# Mutating a helical minibinder against a putative pre-16S rRNA nuclease

The site on this bacterial protein, a putative pre-16S rRNA nuclease, posed a mixed chemical problem. Acidic side chains and exposed backbone lay beside small alanines and hydrophobic loop residues. A binder covering such a surface has to fit the nonpolar parts while replacing the hydrogen bonds that polar groups would otherwise make with water.

Target sequence: MRQRLLGIDYGDKNIGLALADLGSIALPYKIINNNGFEGIVSQLKKIIAAENIEVIVVGLPHSLSGETNERFVITRKFIDALTKELDIKIVGVDEQMTSKLYDKQGVKKDIDKHAAAAILDTYLAQQN

Starting binder, 86 residues: SKELERRVRKLVKQFKRLEKLTKEALKTGFFPELFLSLRIRAIIRKNELKEIIKKGAFEKKTYKTLKQIYENNKKAYEEAIKAINQ

A model of the two together, with the target as the first chain:
């Protein structure tokens, strides 16, 4: 009945998560440690089952010039690996490289789950 | 460039959506943590705008429009916090 969305801000140390229903407001959810792909998949499978997730939305950090960068390649590989492991829709959305800007701005440590909510905002804006 | 123009159009949509969500939250009395999250997301988009402006040349009118949209969103958030609980 409801289509539940999980937003992911993929980082080297931490992974920010957010939740939304299609047509609703995105809410920050939690931050999990990046303990390697197998550990991430294990945690995500539990969340998918518990929250009835039907779509995962991952932020892709494009450069402003459109050039490929290391973070984009790493995140693209993560999306591809998730697609092989999970039987649900996984979508990448274009995002800026915002994590370095947060560090410079002195924003609170919890920012990753709000960044994941911002990623869901981008996806939801594209749906209409 | 065309890529930068595309990103500006995306930002305009995102700022307008954030303004709408902030006004709706004010009307329905959403929890303060939602307003904090919406404020942080507005800061995220402001920082994205700063980087786009640094990398490209834009018409003065376009820049003013984006800045005004951001300031309207910030004002709406501040008004919502003031109204909810002092």
């Amino acid at each position: 009945m409801r289509q539940r969305l999980l937003g992911i801000d993929y980082g080297d140390k931490n992974i920010g998560l957010a939740l939304a229903d299609l047509g609703s407001i995105a809410l920050p959810y939690k931050i999990i440690n990046n303990n390697g792909f197998e550990g991430i998949v294990s945690q995500l499978k539990k969340i998918i089952a518990a929250e009835n997730i039907e779509v995962i939305v991952v932020g892709l950090p494009h450069s402003l010039s459109g050039e490929t960068n290391e973070r984009f390649v790493i995140t693209r590989k993560f999306i591809d690996a998730l697609t092989k492991e999970l039987d649900i829709k996984i979508v990448g959305v274009d995002e800026q490289m915002t994590s370095k800007l947060y560090d410079k701005q002195g924003v609170k440590k919890d920012i990753d789950k709000h960044a994941a909510a911002a990623i869901l905002d981008t996806y939801l804006a594209q749906q209409n | 460039s065309k890529e930068l123009e595309r990103r500006v159009r995306k930002l305009v949509k995102q700022f307008k959506r954030l303004e709408k969500l902030t006004k709706e939250a004010l009307k329905t009395g959403f929890f303060p943590e939602l307003f904090l999250s919406l404020r942080i997301r507005a800061i995220i988009r402001k920082n994205e705008l700063k980087e786009i402006i640094k990398k490209g040349a834009f018409e003065k009118k376009t820049y003013k429009t984006l800045k005004q949209i951001y300031e309207n969103n910030k004002k709406a958030y501040e008004e919502a916090i003031k109204a909810i609980n002092q």

The binder's second helix initially supplied most of the contacts, with help from helix 1. Each variant was made from the parent sequence, meaning the best design at that point. All structures and effects on binding here came from a prediction model's assessment of the interface, and none was measured.

## Glutamate 48 to glutamine, lysine 55 to tyrosine

On helix 2, Glu48 sat near the target's similarly charged Glu95, and Lys55 rested against target Leu64. The pair of mutations was predicted to be beneficial, and both entered the parent sequence.

Gln48 made hydrogen bonds involving backbone with target Gln96 and packed against Gln96 and Thr98, while Tyr55 kept the Leu64 contact. Replacing a repelled carboxylate with a neutral amide of similar size probably helped, although the tyrosine may have contributed too.

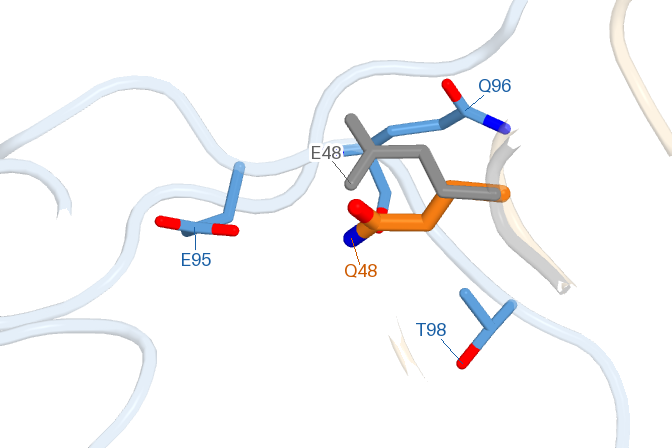
Glutamate 48 to glutamine beside target Glu95, Gln96 and Thr98, with the old side chain gray, the new one orange and the target's residues blue. Here and below, any dashes link polar atoms that lie close in one sampled model; only those that persist from model to model count as bonds in the text.

## Arginine 39 to tyrosine, arginine 45 to phenylalanine

Of these helix 2 residues, Arg39 had no stable partner, whereas Arg45 formed a salt bridge with target Glu95 and hydrogen bonds to Thr122 and the Ala118 backbone. The variant scored far below the parent sequence. Neither ring settled against the target, and the likeliest cost was that phenylalanine could supply none of Arg45's polar interactions.

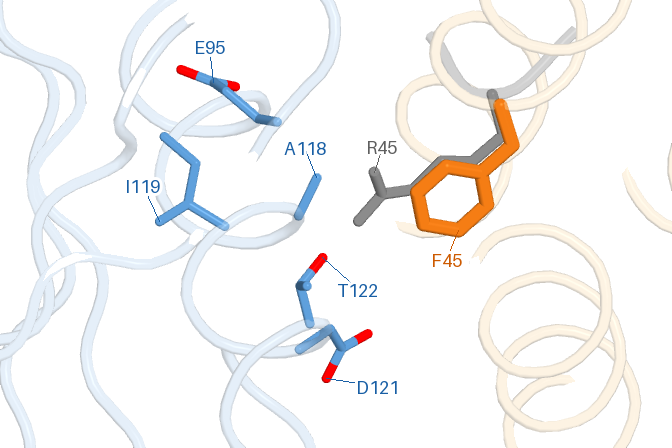
Arginine 45 to phenylalanine near target Glu95, Ala118 and Thr122.

## Arginine 7 to alanine, arginine 41 to lysine

Arg7 on helix 1 lay against target His62. Arg41 on helix 2 paired with target Asp121, hydrogen-bonded to the Ala26 backbone and covered Ala117 and Ala118. The predicted effect was negative.

Lys41 kept both polar interactions but lost Ala118, and Ala7 only grazed the target. Binder Ser37 also lost its hydrogen bond to target His114. Lysine may have filled the space less well than arginine, though either mutation could have been responsible.

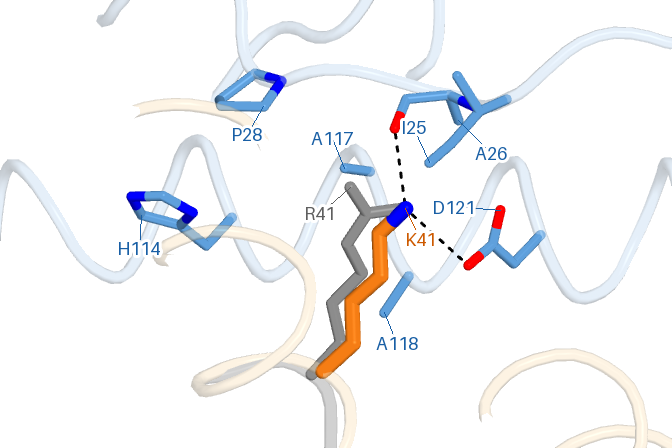
Arginine 41 to lysine among target Ala26, Ala117, Ala118 and Asp121.

## Arginine 7 to tyrosine, arginine 41 to glycine

These mutations replaced the same arginines, one touching target His62 and the other linking target Ala26 and Asp121. The modelled interaction got much weaker, and the binder could not be placed reliably. Glycine has no side chain and tends to destabilize helices, either of which could have mattered.

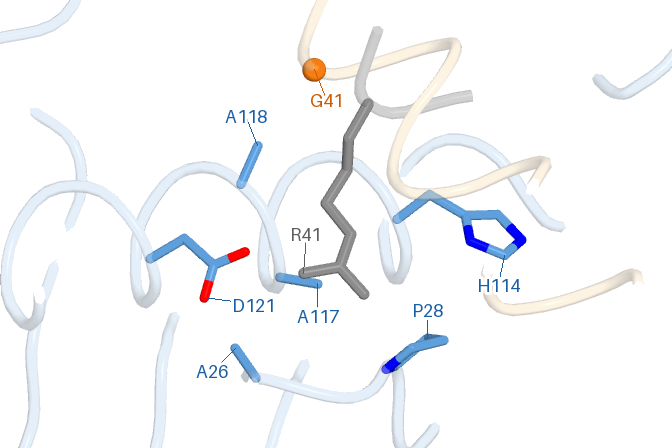
Arginine 41 to glycine opposite target Ala26 and Asp121.

## Glutamine 48 to tyrosine, glutamate 51 to tryptophan

Gln48 had hydrogen-bonded to target Gln96, and Glu51, a turn further along helix 2, to target Ser99. The mutations were predicted to be strongly deleterious. No dependable binding geometry emerged, perhaps because bulky rings could not reproduce the close polar fit along this stretch.

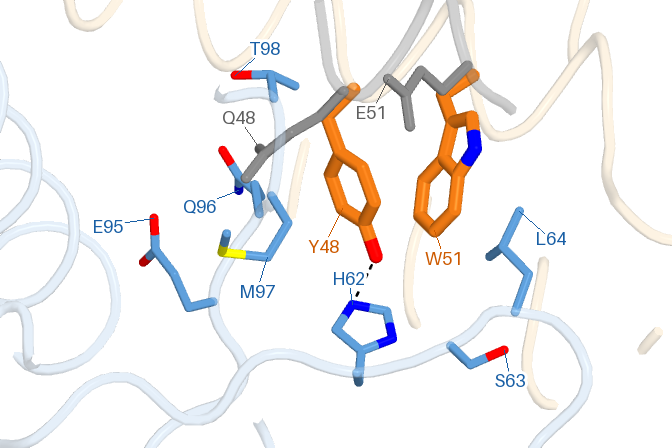
Glutamine 48 to tyrosine and glutamate 51 to tryptophan near target Leu64, Gln96 and Thr98.

## Arginine 17 to lysine, arginine 45 to lysine

Arg17 on helix 1 only brushed the target around Asp121, while Arg45 connected target Glu95, Ala118 and Thr122. This variant was predicted to weaken binding greatly.

Lys45 retained the hydrogen bonds but lost the Glu95 salt bridge, and Lys17 found no lasting contact. Positive charge alone seemed insufficient at position 45, plausibly because arginine's broad guanidinium group can reach more partners at once.

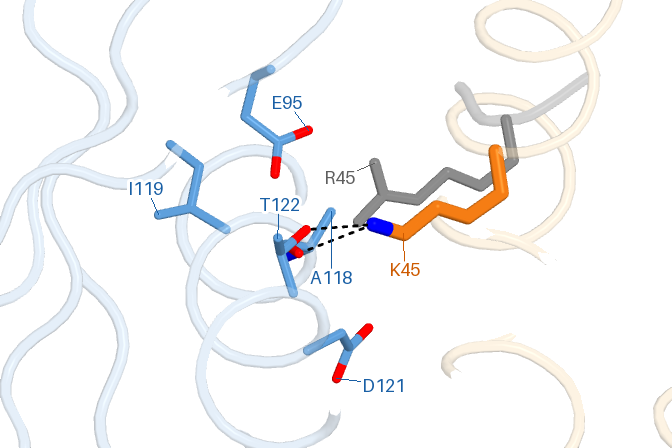
Arginine 45 to lysine beside target Glu95, Ala118 and Thr122.

## Arginine 45 to tyrosine, glutamine 48 to alanine

Arg45 and Gln48 had engaged neighboring target residues, Glu95 and Gln96, among others. The predicted effect was strongly negative, and the binder's position became uncertain. Removing polar side chains from adjacent helical turns probably left too little to hold this segment in place.

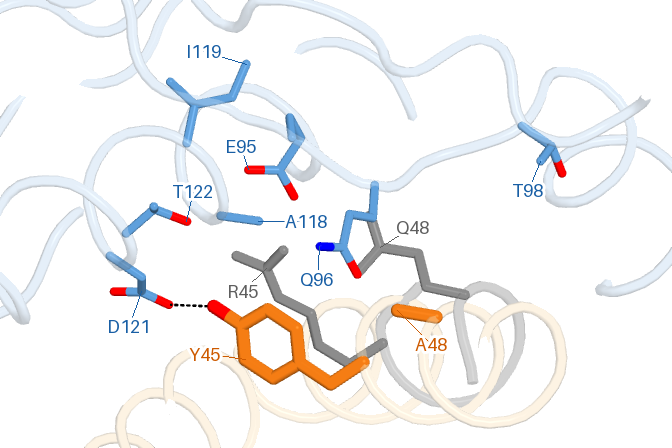
Arginine 45 to tyrosine and glutamine 48 to alanine near target Glu95, Gln96 and Thr122.

## Arginine 7 to tyrosine, asparagine 47 to serine, glutamine 48 to phenylalanine

The original side chains touched target His62, Leu101 and Gln96, respectively. The variant fell far below the parent sequence in the predictions. With no trustworthy complex to inspect, loss of the Gln48 amide was a reasonable suspect but could not be separated from the other mutations.

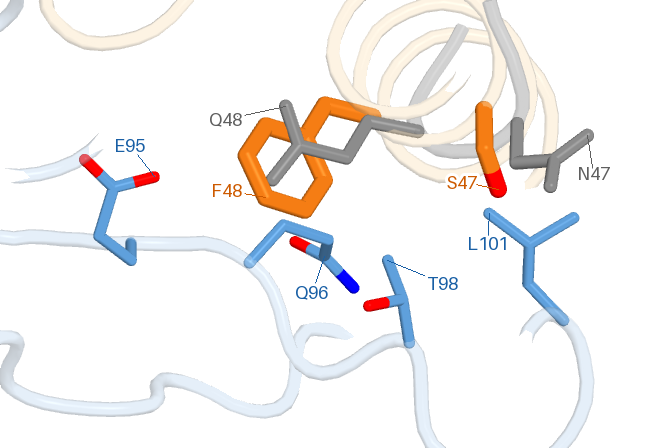
Glutamine 48 to phenylalanine and asparagine 47 to serine near target Gln96, Thr98 and Leu101.

## Arginine 7 to lysine, glutamine 48 to glutamate

Arg7 had contacted target His62, and Gln48 had bonded to the target backbone at Gln96. The modelled interaction got weaker.

Lys7 moved against Gln96. Glu48 still packed on Gln96 and Thr98, but lacked the hydrogen bonds and again brought negative charge close to target Glu95. That suggested a problem of charge and hydrogen bonding more than shape.

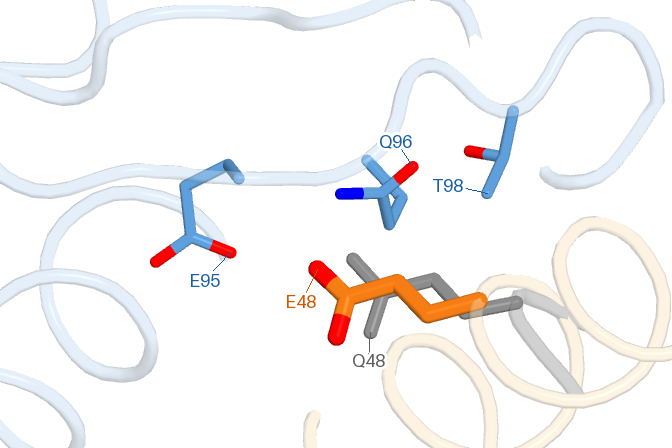
Glutamine 48 to glutamate beside target Glu95, Gln96 and Thr98.

## Arginine 7 to lysine, arginine 39 to tyrosine, glutamine 48 to glutamate

This variant repeated the previous pair and also changed Arg39, which had no regular target contact. It was predicted to be deleterious.

Tyr39 gained a hydrogen bond to target Gln105, and Lys7 touched target Leu64. However, Glu48 made no hydrogen bonds to the target and binder Arg45 lost its salt bridge, losses that apparently outweighed the gain.

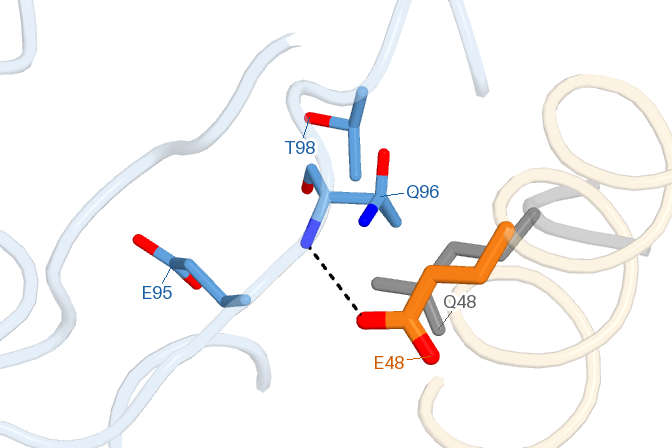
Glutamine 48 to glutamate with target Glu95, Gln96 and Thr98.

## Arginine 7 to asparagine, lysine 13 to tryptophan, arginine 45 to glutamate

On helix 1, Arg7 touched target His62 and Lys13 bonded to the backbone of target Ala125; Arg45 paired with target Glu95. Binding was predicted to weaken sharply, and no reliable arrangement was found. Reversing the charge at position 45 probably turned attraction into repulsion, although the helix 1 mutations may have added to the damage.

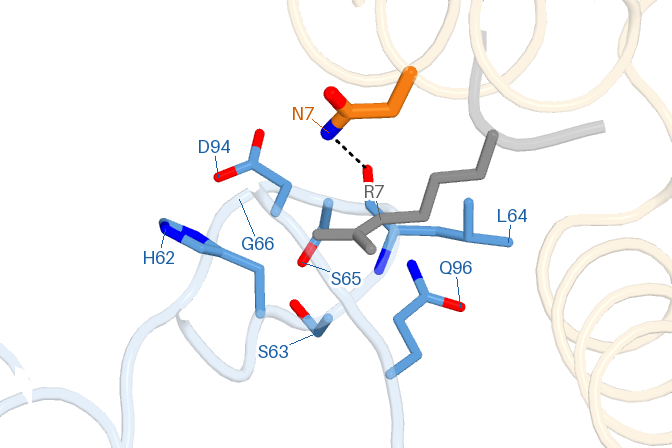
Arginine 7 to asparagine near target His62, Leu64 and Asp94.

## Arginine 17 to lysine, leucine 36 to isoleucine, serine 37 to asparagine

Arg17 and Leu36 made little or no contact, but Ser37 on helix 2 sat against target Pro28 and hydrogen-bonded to His114. The variant scored far below the parent sequence and lacked a well-defined placement. Asparagine may have been too large for the serine's space, and beta-branched isoleucine may have suited the helix less well.

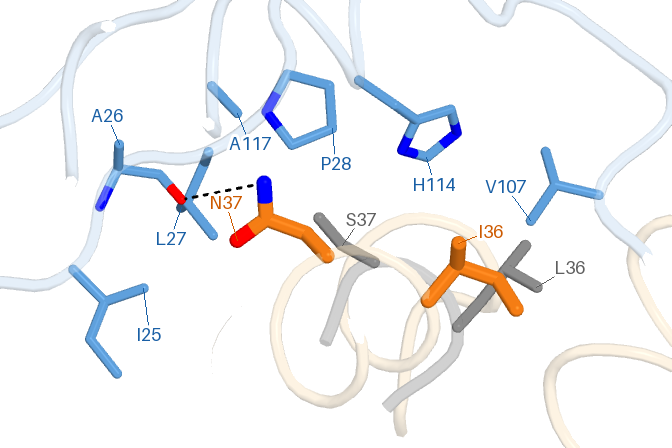
Serine 37 to asparagine and leucine 36 to isoleucine near target Pro28 and His114.

## Arginine 7 to lysine, arginine 45 to tyrosine

Arg7 had rested on target His62, and Arg45 had reached target Glu95, Ala118 and Thr122. The predicted effect was large and negative. Lys7 picked up a hydrogen bond to the backbone of target Leu64, but Tyr45 merely skimmed the surface. Its hydroxyl appeared to be no substitute for arginine's network.

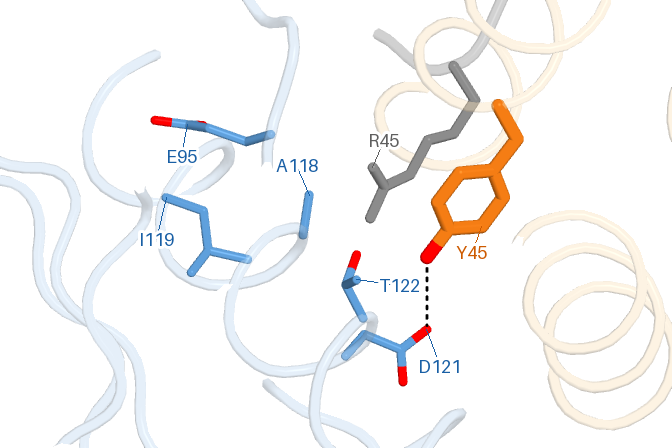
Arginine 45 to tyrosine facing target Ala118, Asp121 and Thr122.

## Arginine 7 to lysine, asparagine 73 to leucine

Arg7 touched target His62, while Asn73 on helix 3 had no consistent partner. The pair was predicted to be neutral and was not retained.

Lys7 lay against target Leu64, and Leu73 stayed out of the interface. This tolerance suggested that the earlier variants containing Lys7 had suffered mainly from their other mutations.

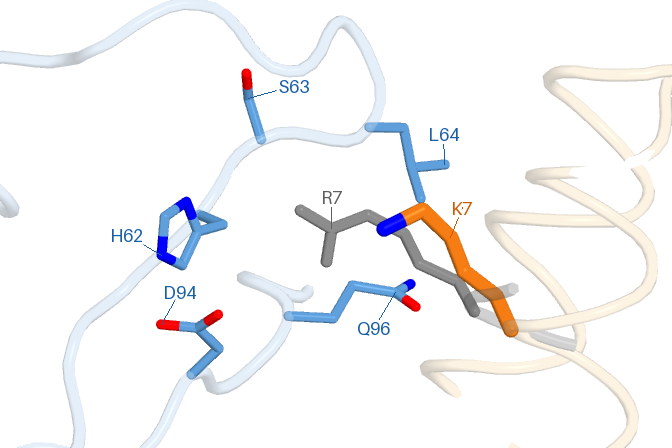
Arginine 7 to lysine near target His62 and Leu64.

## Arginine 17 to valine, isoleucine 44 to methionine

Arg17 made only glancing contacts, and Ile44 on helix 2 packed against target Ala115. The variant scored about level with the parent sequence, which was kept. Val17 scarcely reached target Ala125, while Met44 spread across target Tyr102, Ala115 and Ala118. The contacts did not explain why this broader packing brought no gain.

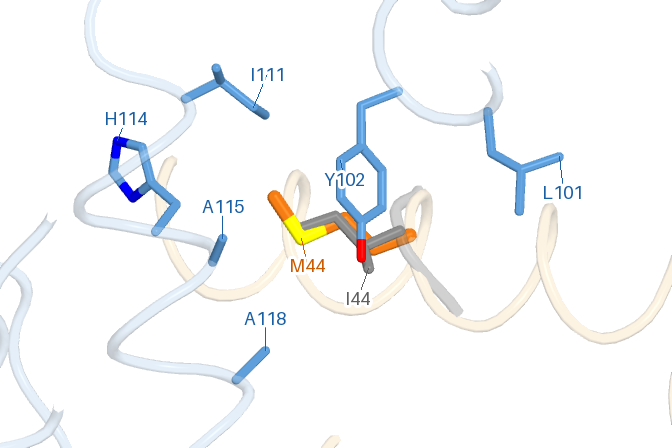
Isoleucine 44 to methionine among target Tyr102, Ala115 and Ala118.

## Valine 12 to leucine, glutamine 14 to lysine, isoleucine 69 to valine

Gln14 on helix 1 hydrogen-bonded to target Thr122. Neither Val12 on that helix nor Ile69 on helix 3 had a persistent target contact. Together, the mutations were predicted to strengthen binding greatly, and all three joined the parent sequence.

The binder shifted and brought helix 3 onto the target, with binder Val69, Thr65 and Gln68 meeting target Asp121, Thr122 and Ala125, respectively. Leu12 and Lys14 made no stable contacts, and binder Leu21 and Leu34 left target Ile25. The gain seemed to come from this new orientation, which could not be assigned to any one mutation.

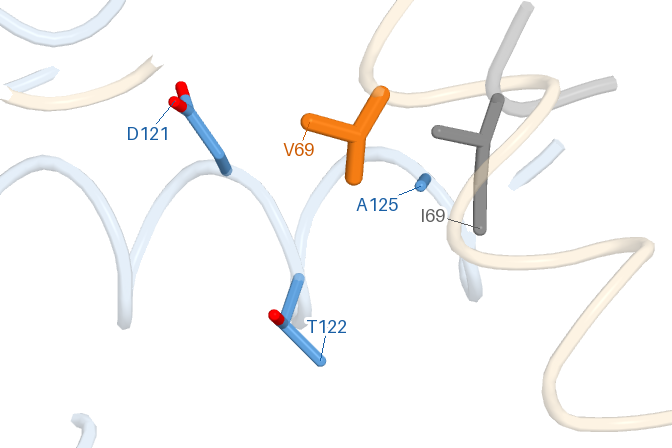
Isoleucine 69 to valine near target Asp121, Thr122 and Ala125, with the old binder superimposed on the new pose.

## Tyrosine 55 to lysine, valine 69 to isoleucine

Tyr55 now covered target Leu64 and Ser65, and Val69 touched target Asp121. Restoring both starting residues was predicted to be strongly deleterious.

Lys55 kept only Leu64, and Ile69 lost contact. The binder shifted again, regaining helix 1 contacts as its Thr65 left target Thr122. The ring, the smaller valine or both had probably supported the parent's orientation.

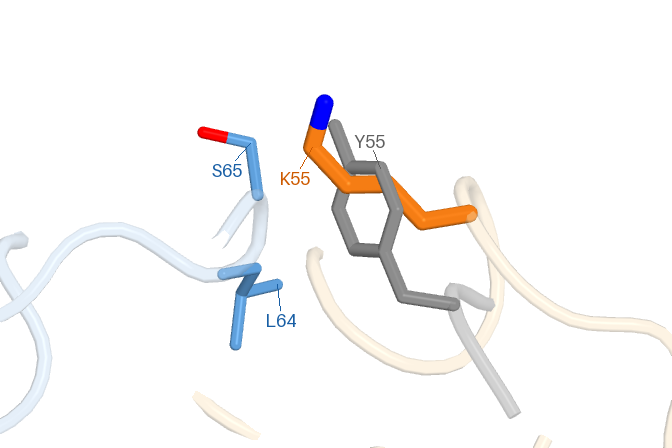
Tyrosine 55 to lysine beside target Leu64 and Ser65.

## Tyrosine 55 to leucine, asparagine 73 to lysine

Tyr55 lay across target Leu64 and Ser65, and in this parent sequence Asn73 hydrogen-bonded to target Asp121. The modelled interaction became far weaker.

Leu55 reached only Leu64, and Lys73 formed no salt bridge despite its complementary charge. The binder moved, and its Thr65 and Gln68 lost their contacts with target Thr122 and Ala125. Asn73, replaceable earlier, may have become important once helix 3 was engaged, though losing the tyrosine could also explain the result.

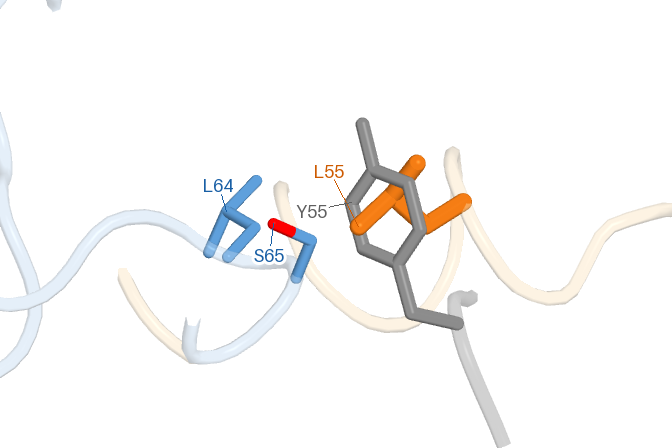
Tyrosine 55 to leucine beside target Leu64 and Ser65.

## Glutamate 33 to threonine, asparagine 47 to arginine

On helix 2, Glu33 touched target Pro28 and Asn47 touched target Thr98. The predicted effect was neutral, so the parent sequence stood. Thr33 preserved the proline contact. Arg47 added packing against target Leu101 but approached target Lys104, where repulsion may have cancelled the benefit.

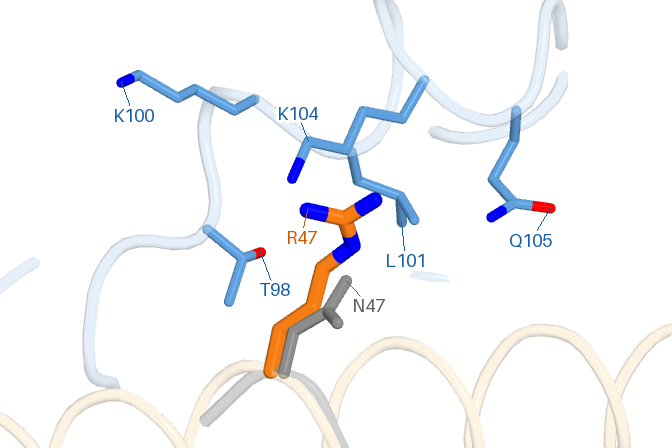
Asparagine 47 to arginine near target Thr98, Leu101 and Lys104.

## The resulting design and what the predictions favored

The best design combined valine 12 to leucine, glutamine 14 to lysine, glutamate 48 to glutamine, lysine 55 to tyrosine and isoleucine 69 to valine. It scored far above the starting binder, and its interface was predicted with confidence.

Final sequence: SKELERRVRKLLKKFKRLEKLTKEALKTGFFPELFLSLRIRAIIRKNQLKEIIKYGAFEKKTYKTLKQVYENNKKAYEEAIKAINQ

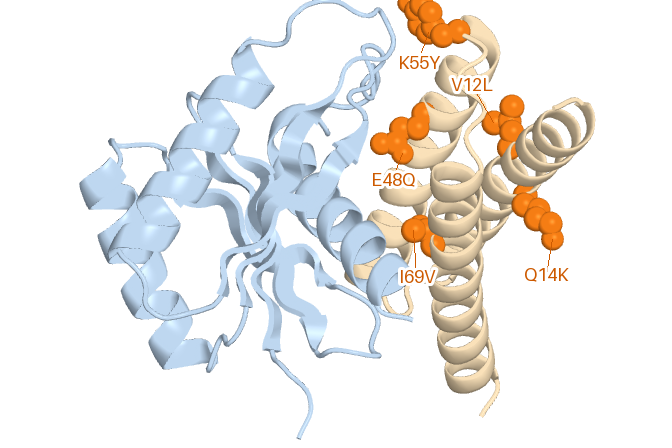
The whole final complex, with the target pale blue, the binder pale orange and side chains that differ from the start as orange spheres.

The predictions favored an interface built around two arginines on binder helix 2. Arg41 paired with target Asp121 and Arg45 with target Glu95, and each also hydrogen-bonded to the target backbone. Every variant that replaced either scored lower, even with lysine, although each carried other mutations too. Nearby, position 48 did best as a neutral amide that could bond to target Gln96 without repelling Glu95. More tentatively, the predictions supported keeping small, polar Ser37 by target His114 and Glu51 by target Ser99.

Around that core, the favored design placed aromatic Tyr55 on the target's Leu64 and Ser65 loop, with compact Val69 and hydrogen-bonding Asn73 against target Asp121. Binder positions 7, 17, 33, 44 and 47 each accepted a substitution in the background tested, but extra contacts there did not ensure a predicted gain. The changes to avoid were acids facing target Glu95, aromatic rings in place of the polar residues at 45 and 48, and combinations that drew helix 3 away from the target.